Designing a minibinder against a DNA-N1-methyladenine dioxygenase

The target was a DNA-N1-methyladenine dioxygenase from Pseudonocardiales, and the binder was a small helical protein of 73 residues.

Target sequence: MTTAWTPSLFGGGETAEDPGVDPAVVPRRIVLDERSWVDLAPAWITGADAWFDAIVAQAPWNQRRRRMYDQEVMEPRLTCGWRIDEAPDPMPAVADALSRHYGVRFDRVGCNYYRHGDDSVAWHGDRVRFTHEAPIVAIVSLGAERRFGLRPLGGGASTRLTVAGGDLLVMGGRCQHDWQHTVPKWPGAGPRVSVTFRHDDPGPRP

Starting binder sequence: GLSLMQQLFMALEMYQNVGVEDDGDESEAEEEAKSAALRTEMTTLLARMGYKPADPAEAVRMAMEMKEEAERQ

In silico complex, binder last:
């Protein structure tokens, strides 16, 4: 039997659940040091798989090149981004929820697409550290699980987390200054998109 | 030969990639040993360039700031 795709037969014309923030899920704080913290909220996004499918298919993915001393290398991931007032749904509503919770205006969003386990991002701190004393960086994960690493800049114990589709991870305090983060290569990993929200206002005082 | 600045940026690049290629294949102690050696190298290179980082974290921070500045030009 050839099955034609049949939208709306099962719900009177309604689509699958629209992506959004689950209001029952509250971020839980993990203190990294006296001035640095991470918040985690598992399954914070409802409809995360639908959002993943839409953003993979529709976002204007690009691959950046980096200059190294004697060669040019391709960054091992795809990227895109928007100002929040130009961002596709549900990004503005998600940014509003984050802004209410954290007391800053998240006004831009950047995405990384890790197509497979060989895509990665090296240890780094986000560029907002150059303009903010205590930037808040909020990351929504979509798609497959990946490892997320955190390490203190000058040495010491690191933390490794697994982030899954729908999860929220927020870095705050001095995390971009005194710590670094990474998404390491992970053989056999499925595709993942990170949706990262940033702000221009100064954020909370340390 | 590479300049001191180029050597600093290569050491930083290696530091930024410790444990990134094979998550879990090396022990935490092995990764920390590599990282510590690279922080020492960056500290030594900065000193040869006339800088005086107060500790290894400051050495890494200086290297990162210098690399970002170089990329803007």
């Amino acid at each position: 039997m050839t099955t034609a795709w049949t939208p709306s037969l099962f719900g009177g014309g309604e689509t699958a659940e629209d992506p959004g923030v689950d209001p029952a899920v509250v971020p839980r704080r993990i203190v990294l040091d006296e001035r640095s913290w991470v918040d985690l909220a598992p399954a914070w996004i409802t409809g995360a798989d639908a959002w993943f499918d839409a953003i993979v298919a529709q976002a204007p993915w690009n691959q950046r090149r980096r200059r190294m001393y004697d060669q040019e290398v391709m960054e091992p991931r795809l990227t895109c981004g928007w100002r929040i007032d130009e961002a596709p749904d549900p990004m503005p509503a998600v940014a509003d929820a984050l802004s209410r919770h954290y007391g800053v205006r998240f006004d831009r969003v950047g995405c990384n697409y890790y197509r497979h386990g060989d895509d990665s991002v090296a240890w780094h701190g986000d560029r907002v550290r150059f303009t903010h004393e205590a930037p808040i960086v909020a990351i929504v994960s979509l798609g497959a699980e990946r490892r997320f690493g955190l390490r203190p800049l000058g040495g010491g114990a690191s933390t490794r987390l697994t982030v899954a589709g729908g999860d929220l991870l927020v870095m705050g305090g001095r995390c971009q200054h005194d710590w670094q983060h990474t998404v390491p290569k992970w053989p056999g990993a499925g595709p993942r998109v990170s949706v990262t929200f940033r702000h221009d206002d100064p954020g909370p005082r340390p | 030969g590479l300049s001191l600045m180029q050597q600093l940026f290569m050491a930083l690049e290696m530091y930024q990639n410790v444990g990134v290629e094979d998550d879990g294949d090396e022990s935490e102690a092995e990764e920390e040993a590599k990282s510590a050696a690279l922080r020492t190298e960056m500290t030594t290179l900065l000193a040869r360039m006339g800088y005086k980082p107060a500790d290894p974290a400051e050495a890494v921070r200086m290297a990162m700031e210098m690399k970002e500045e170089a990329e803007r030009q």

The site on the target was made mostly of strands and loops. It included Ala122 and Trp123, a stretch from Arg151 through Leu153 and several glycines to Arg160, and another from Arg174 to Lys185, with Arg66 and Arg127 also within reach. The binder approached it with three helices and the loop after its first helix.

All structures and outcomes here were computed rather than measured, each effect resting on how a structure prediction model rated the interface. Each step made one or more substitutions in the running best and was compared with it.

The opening step was Y15R+E31L. Binder Tyr15 lay against target Arg151 and hydrogen-bonded to it and to the Leu153 backbone, while binder Glu31 formed a salt bridge with target Arg160. Incorporating the pair was predicted to boost affinity, and it became the running best. Arg15 kept the tyrosine's contacts and added a hydrogen bond to target Gln180, whereas Leu31 made no lasting contact. Binder Met10 also settled against target Tyr69. Arginine's reach and hydrogen-bond donors may have outweighed the like charge of Arg151, though neither substitution was tested alone.

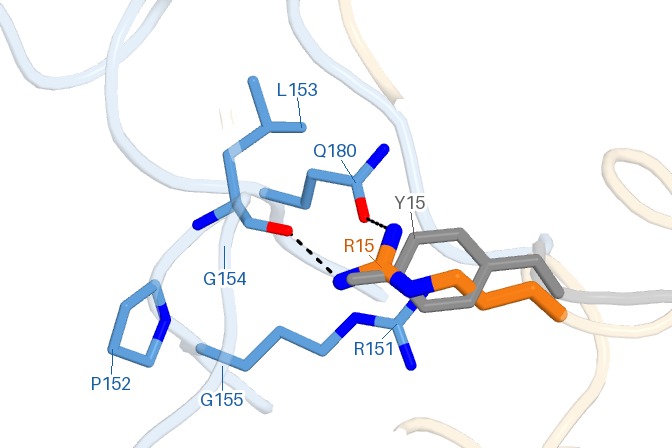
Y15R near target Arg151, Leu153 and Gln180, with the old side chain in gray, the new one in orange and target residues in blue. Only one of the repeated predictions is pictured each time, with dashes for its possible hydrogen bonds; some don't hold up in repeat predictions, and the text doesn't count them.

Next, R15L replaced that same binder arginine, with its links to target Arg151, Leu153 and Gln180. The variant behaved in the model as a severely compromised binder and was dropped. It could not be placed reliably on the target. Tyrosine and arginine both have long side chains with polar tips, so leucine probably lacked the reach and hydrogen bonding that this position needed.

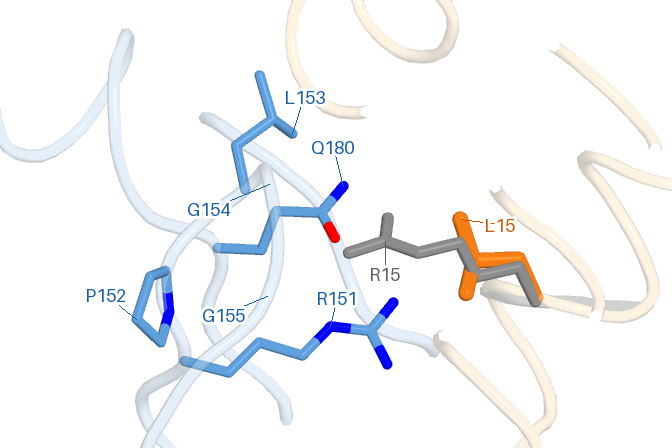
R15L laid onto the earlier design's pose, near target Arg151, Leu153 and Gln180.

In E28N+M64A, binder Glu28 had been hydrogen-bonded to target Ser158 and paired with Arg160, and binder Met64 only grazed target Arg129, Leu153 and Gln180. As far as predicted binding went, the pair was highly detrimental. Asn28 kept the bond to Ser158 but, being uncharged, lost the salt bridge, and Ala64 grazed only Arg129. Either the missing charge or the missing methionine bulk could have been responsible.

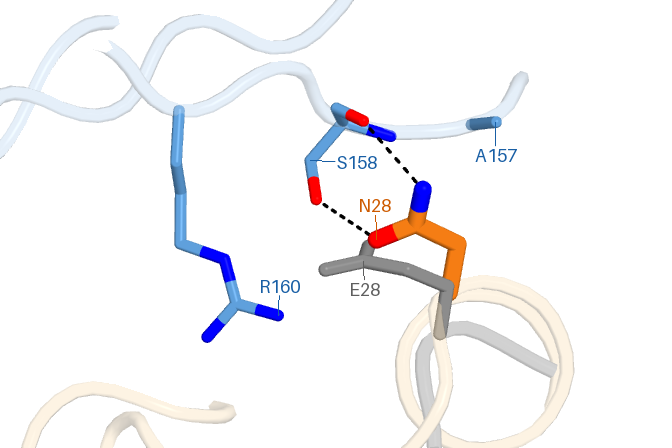
E28N beside target Ala157, Ser158 and Arg160.

E21D+E32D shortened two acidic binder residues: Glu21, which formed a salt bridge with target Lys185, and Glu32, which brushed target Gly155 and Gly156. Incorporating them was expected to reduce affinity. Asp21 kept its bridge and rested against the lysine, and Asp32 engaged target Ala157 and Ser158. However, the bonds from binder Arg15 to target Gln180 and from binder Glu28 to target Ser158 disappeared, as did binder Arg39's packing on target Gly154. The new contacts may have come at the expense of better ones.

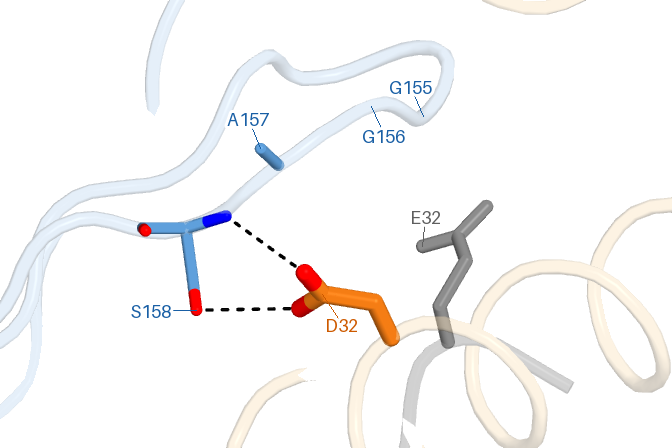
E32D beside the target loop from Gly155 to Ser158.

N17K+E68R put positive charges in place of binder Asn17, which skimmed target Ala122, and binder Glu68, which skimmed target Arg127 and Phe130. This variant was modelled as a compromised binder. Lys17 only brushed target Met68, and Arg68 found no stable partner. Binder Glu32 gained contact with target Gly156, but binder Glu13 left target Met68 and binder Glu21 lost its bridge to target Lys185. Extra positive charge plausibly suited this arginine-rich surface poorly.

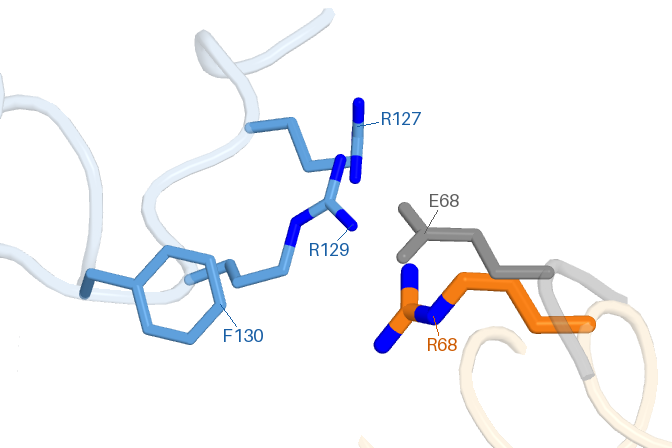
E68R near target Arg127, Arg129 and Phe130.

N17D+R72F changed the lightly touching binder Asn17 again, along with binder Arg72, which had no persistent contact. For computed binding, the combination was detrimental. Asp17 grazed target Met68 and Ala122, and Phe72 remained unengaged, so the contacts did not explain the decline.

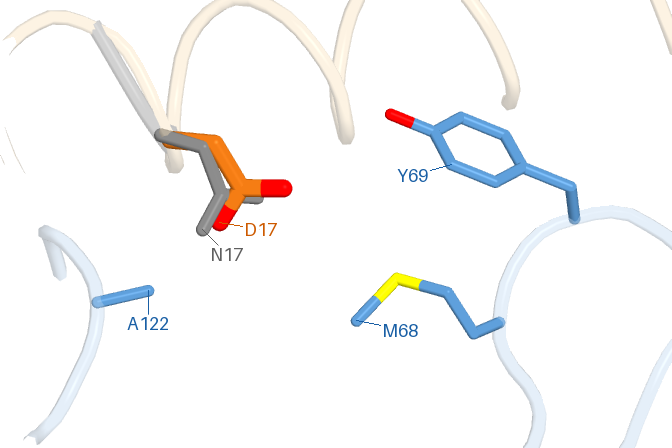
N17D near target Met68, Tyr69 and Ala122.

E21D was then tried alone, shortening the binder's partner for target Lys185. Incorporating it was predicted to leave affinity about the same, and the running best stood. Asp21 preserved the salt bridge and packed against the lysine, while binder Glu32 gained a hydrogen bond to the target's Gly156 backbone. Either acid evidently served here, which pointed to E32D as the likelier cause of the earlier loss with E21D+E32D.

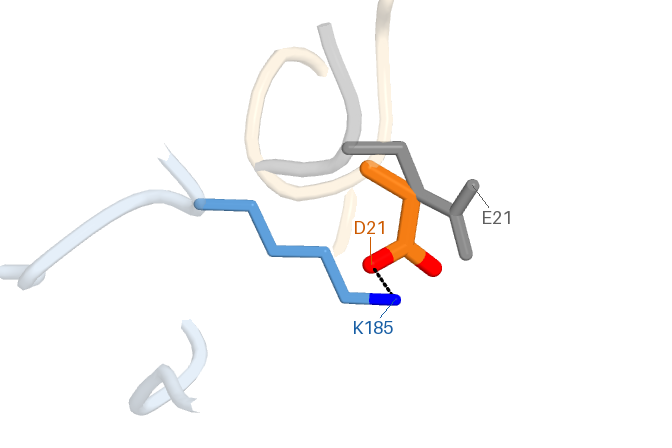
E21D beside target Lys185.

R39Y+A57S involved binder Arg39, which lay on target Gly154 and hydrogen-bonded to its backbone, and binder Ala57, which rested on target Leu153. The variant behaved as a much poorer binder in the prediction. Tyr39 made no steady contact, and Ser57 exchanged packing on Leu153 for a hydrogen bond to the Gly154 backbone. Binder Glu32 packed against target Gly156. Losing the close cover over Leu153 and Gly154 probably cost more than these gains returned.

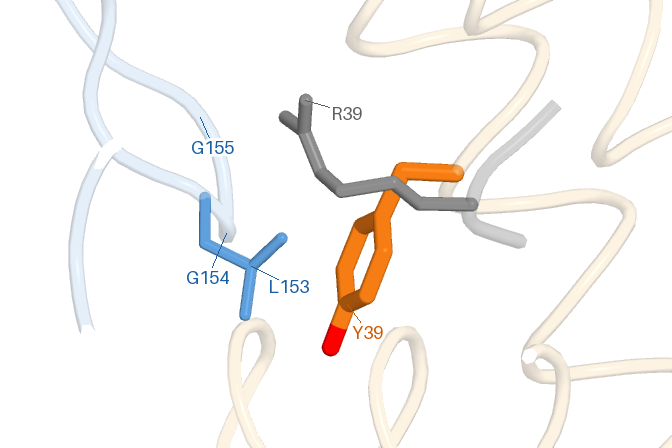
R39Y near target Leu153, Gly154 and Gly155.

Q16R+E21D combined the shorter partner for target Lys185 with a replacement of binder Gln16. That glutamine paired backbone to backbone with target Trp123 and made further hydrogen bonds to the Trp123 backbone, Arg151 and Gln180. Where modelled binding was concerned, the pair was very detrimental. No dependable binding pose emerged. Since E21D alone had been neutral, Arg16 was the likely cause, perhaps because it crowded a bulky positive group against target Arg151.

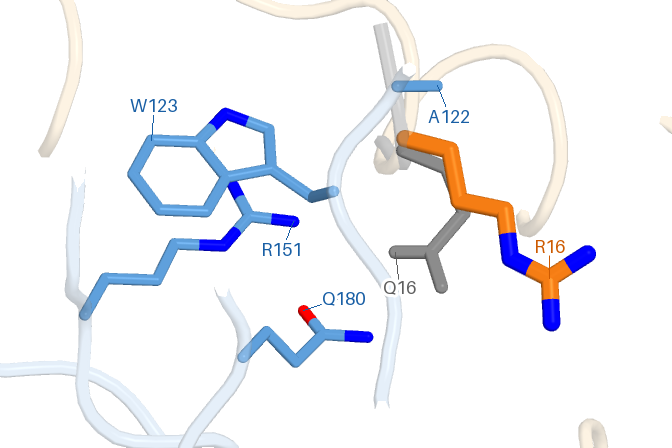
Q16R laid onto the earlier design's pose, near target Trp123, Arg151 and Gln180.

E21D+E26A again altered the binder's bridge to target Lys185, this time together with binder Glu26, a loop residue with no regular target contact. Incorporating both was predicted to boost affinity, and they were carried forward in the running best. Asp21 held the bridge and Ala26 stayed clear of the target. Given the neutral result for E21D alone, the gain seemed to require E26A, although the contacts did not show why.

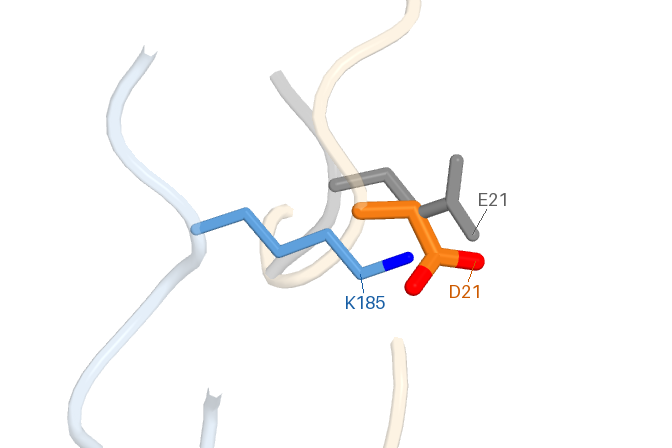
E21D with target Lys185.

E13L replaced the binder glutamate that formed a salt bridge with target Arg66. The variant was computed to be a badly compromised binder. Leu13 packed against target Met68 instead, and binder Glu32 gained contact with target Gly156, but binder Gln16 lost hydrogen bonds to target Arg151 and the Trp123 backbone. A hydrophobic contact apparently could not replace the charge pair anchoring this part of the first helix.

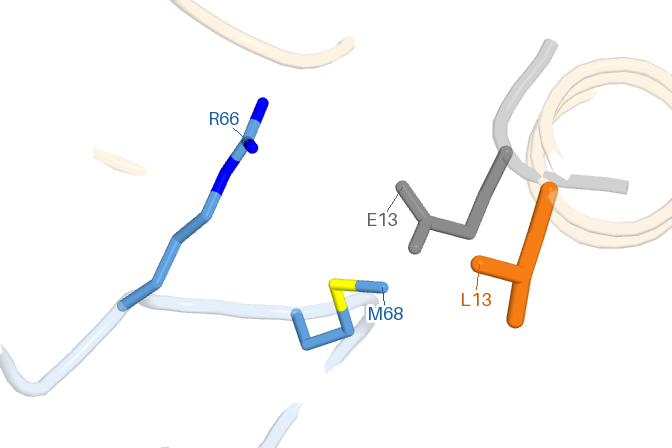
E13L near target Arg66 and Met68.

Q16G+E28D removed the side chain of binder Gln16, with its bonds to target Trp123, Arg151 and Gln180, and shortened binder Glu28, the partner of target Ser158 and Arg160. In terms of predicted binding, the pair was roughly neutral, and it was not kept. Gly16 retained the backbone pairing with Trp123, Asp28 retained the salt bridge but not the bond to Ser158, and binder Gln6 packed against target Tyr69. Unless opposing effects cancelled, the backbone at position 16 and the charge at position 28 mattered more than the lost hydrogen bonds.

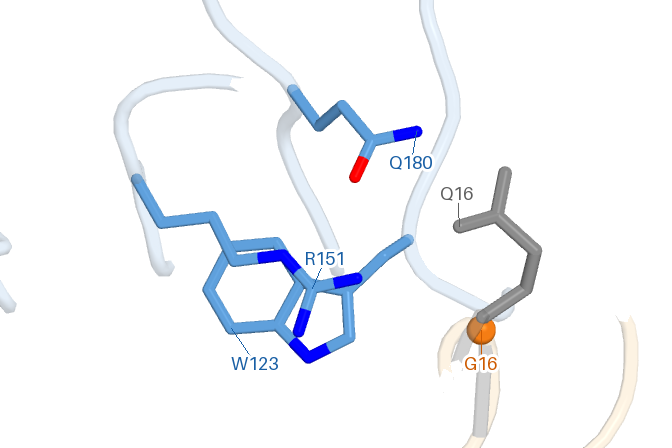
Q16G near target Trp123, Arg151 and Gln180.

R39I returned to the binder arginine that packed and hydrogen-bonded at target Gly154. Incorporating it was expected to raise affinity, and it joined the running best. Ile39 gave up the hydrogen bond but kept the packing. Binder Arg15 gained a bond to the target's Pro152 backbone and binder Glu32 engaged target Gly156 and Ala157, while binder Gln16 kept only its backbone pairing. Glycine leaves the main chain exposed, and compact isoleucine may have covered it more snugly than flexible arginine or the large tyrosine ring.

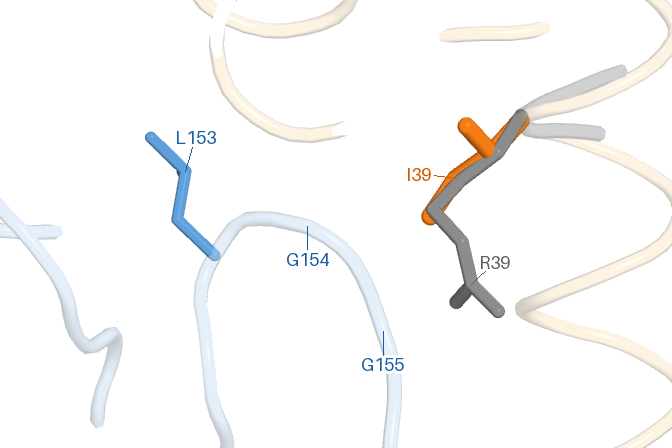
R39I near target Leu153, Gly154 and Gly155.

R15F+V20Y introduced two aromatic rings. Binder Arg15 had contacted target Arg151 and the Pro152 and Leu153 backbone, and binder Val20 had rested on target Ala122 while pairing backbones with Lys185. The variant behaved as a far weaker binder in the model. Phe15 stayed on Arg151 but lost the bonds to Pro152 and Leu153. Tyr20 kept valine's contacts and spread onto target Ser120, Val121 and Pro184. More contact was thus no guarantee of improvement. The missing polar tip at position 15 fitted the R15L result, though tyrosine's bulk may also have hurt.

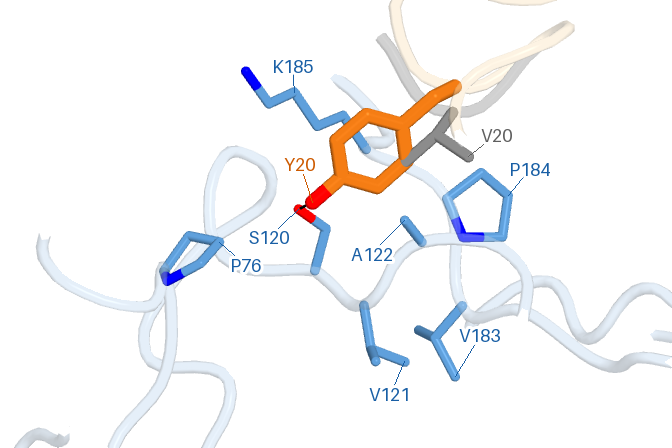
V20Y among target Ser120, Val121, Ala122, Pro184 and Lys185.

V20F+M64G changed binder Val20, at target Ala122 and Lys185, and binder Met64, which lightly touched target Leu153 and Gln180. As far as computed binding went, this was strongly detrimental. Phe20 covered target Ser120 through Ala122 but lost the backbone pairing with Lys185, binder Asp21 stopped packing on that lysine, and Gly64 made no lasting contact. The ring may have displaced the binder's loop, and glycine may have weakened its third helix.

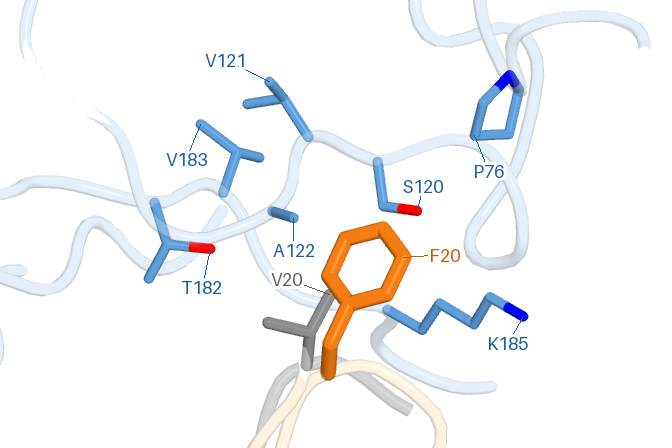
V20F near target Ser120, Val121, Ala122 and Lys185.

Q16L+V18W altered binder Gln16 and Val18, both of which held target Trp123 through their backbones. Incorporating the pair was predicted to reduce affinity sharply. Both bonds survived, and Leu16 even packed against the tryptophan, so the contacts offered no clear explanation.

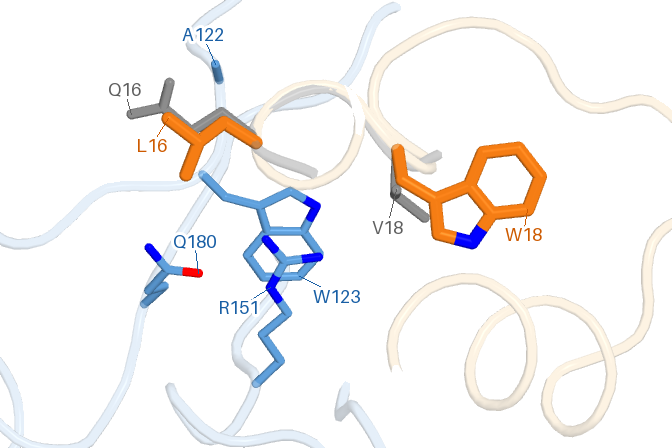
Q16L and V18W near target Ala122, Trp123, Arg151 and Gln180.

P56V replaced the binder proline that sat against target Gly154. The variant was modelled as a greatly compromised binder. The prediction no longer settled on a trustworthy pose. Proline's ring restricts the backbone, so it may have both shaped the start of the third helix and presented a close-fitting surface to the glycine.

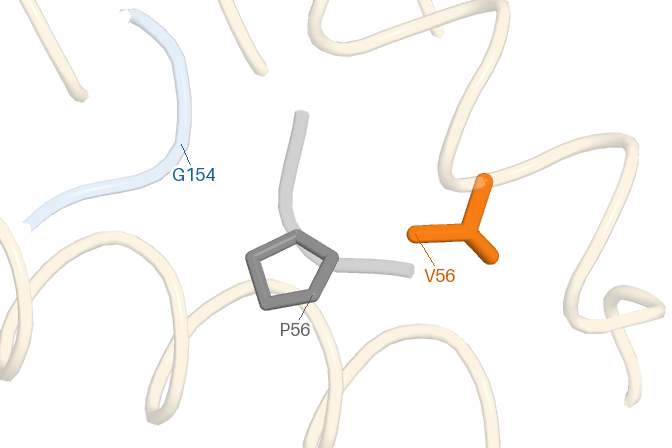
P56V laid onto the earlier design's pose, beside target Gly154.

N17Y+P56Q changed binder Asn17, in slight contact with target Ala122, and binder Pro56, against target Gly154. For predicted binding, the pair was severely detrimental. Again the complex could not be modelled with confidence. This agreed with a need for proline at position 56, although Tyr17 could have contributed.

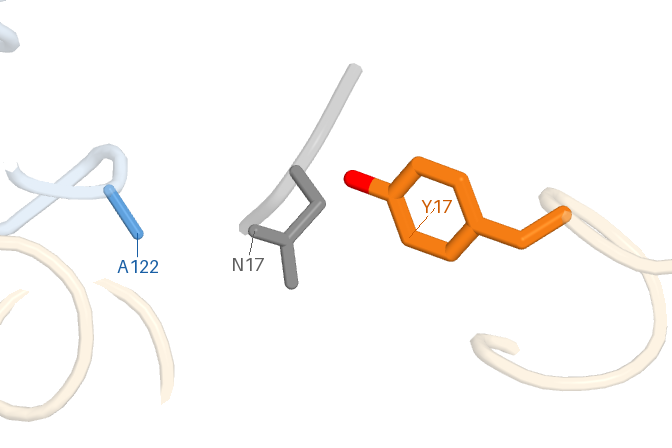
N17Y laid onto the earlier design's pose, beside target Ala122.

The best design overall therefore carried Y15R+E21D+E26A+E31L+R39I. It had a confidently modelled interface and was predicted to bind far better than the start.

Final binder sequence: GLSLMQQLFMALEMRQNVGVDDDGDASEAELEAKSAALITEMTTLLARMGYKPADPAEAVRMAMEMKEEAERQ

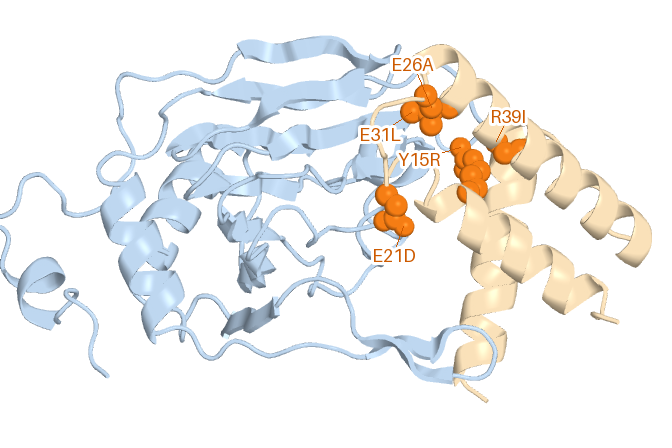
The final complex, with the target in pale blue, the binder in pale orange and side chains that differ from the start as orange spheres.

For this target, the predictions favored acidic binder residues facing its positive charges: Glu13 at target Arg66, either acid at position 21 at target Lys185, and an acid at position 28 at target Arg160. In the final model, binder Glu68 also paired with target Arg127, and binder Arg61 with target Asp178. Position 15 did best with a long hydrogen-bond donor lying along target Arg151. Binder positions 16, 18 and 20 held target Trp123 and Lys185 through their backbones, while compact nonpolar Ile39, Pro56 and Val60 covered target Leu153 and Gly154.

The predictions argued against leucine at binder position 13 or 15, arginine at 16 and replacement of Pro56. On weaker evidence from combined substitutions, they also disfavored aromatic rings at 18, 20 or 39, phenylalanine at 15, aspartate at 32, changes to Asn17, reversing the charge at 68 and trimming Met64.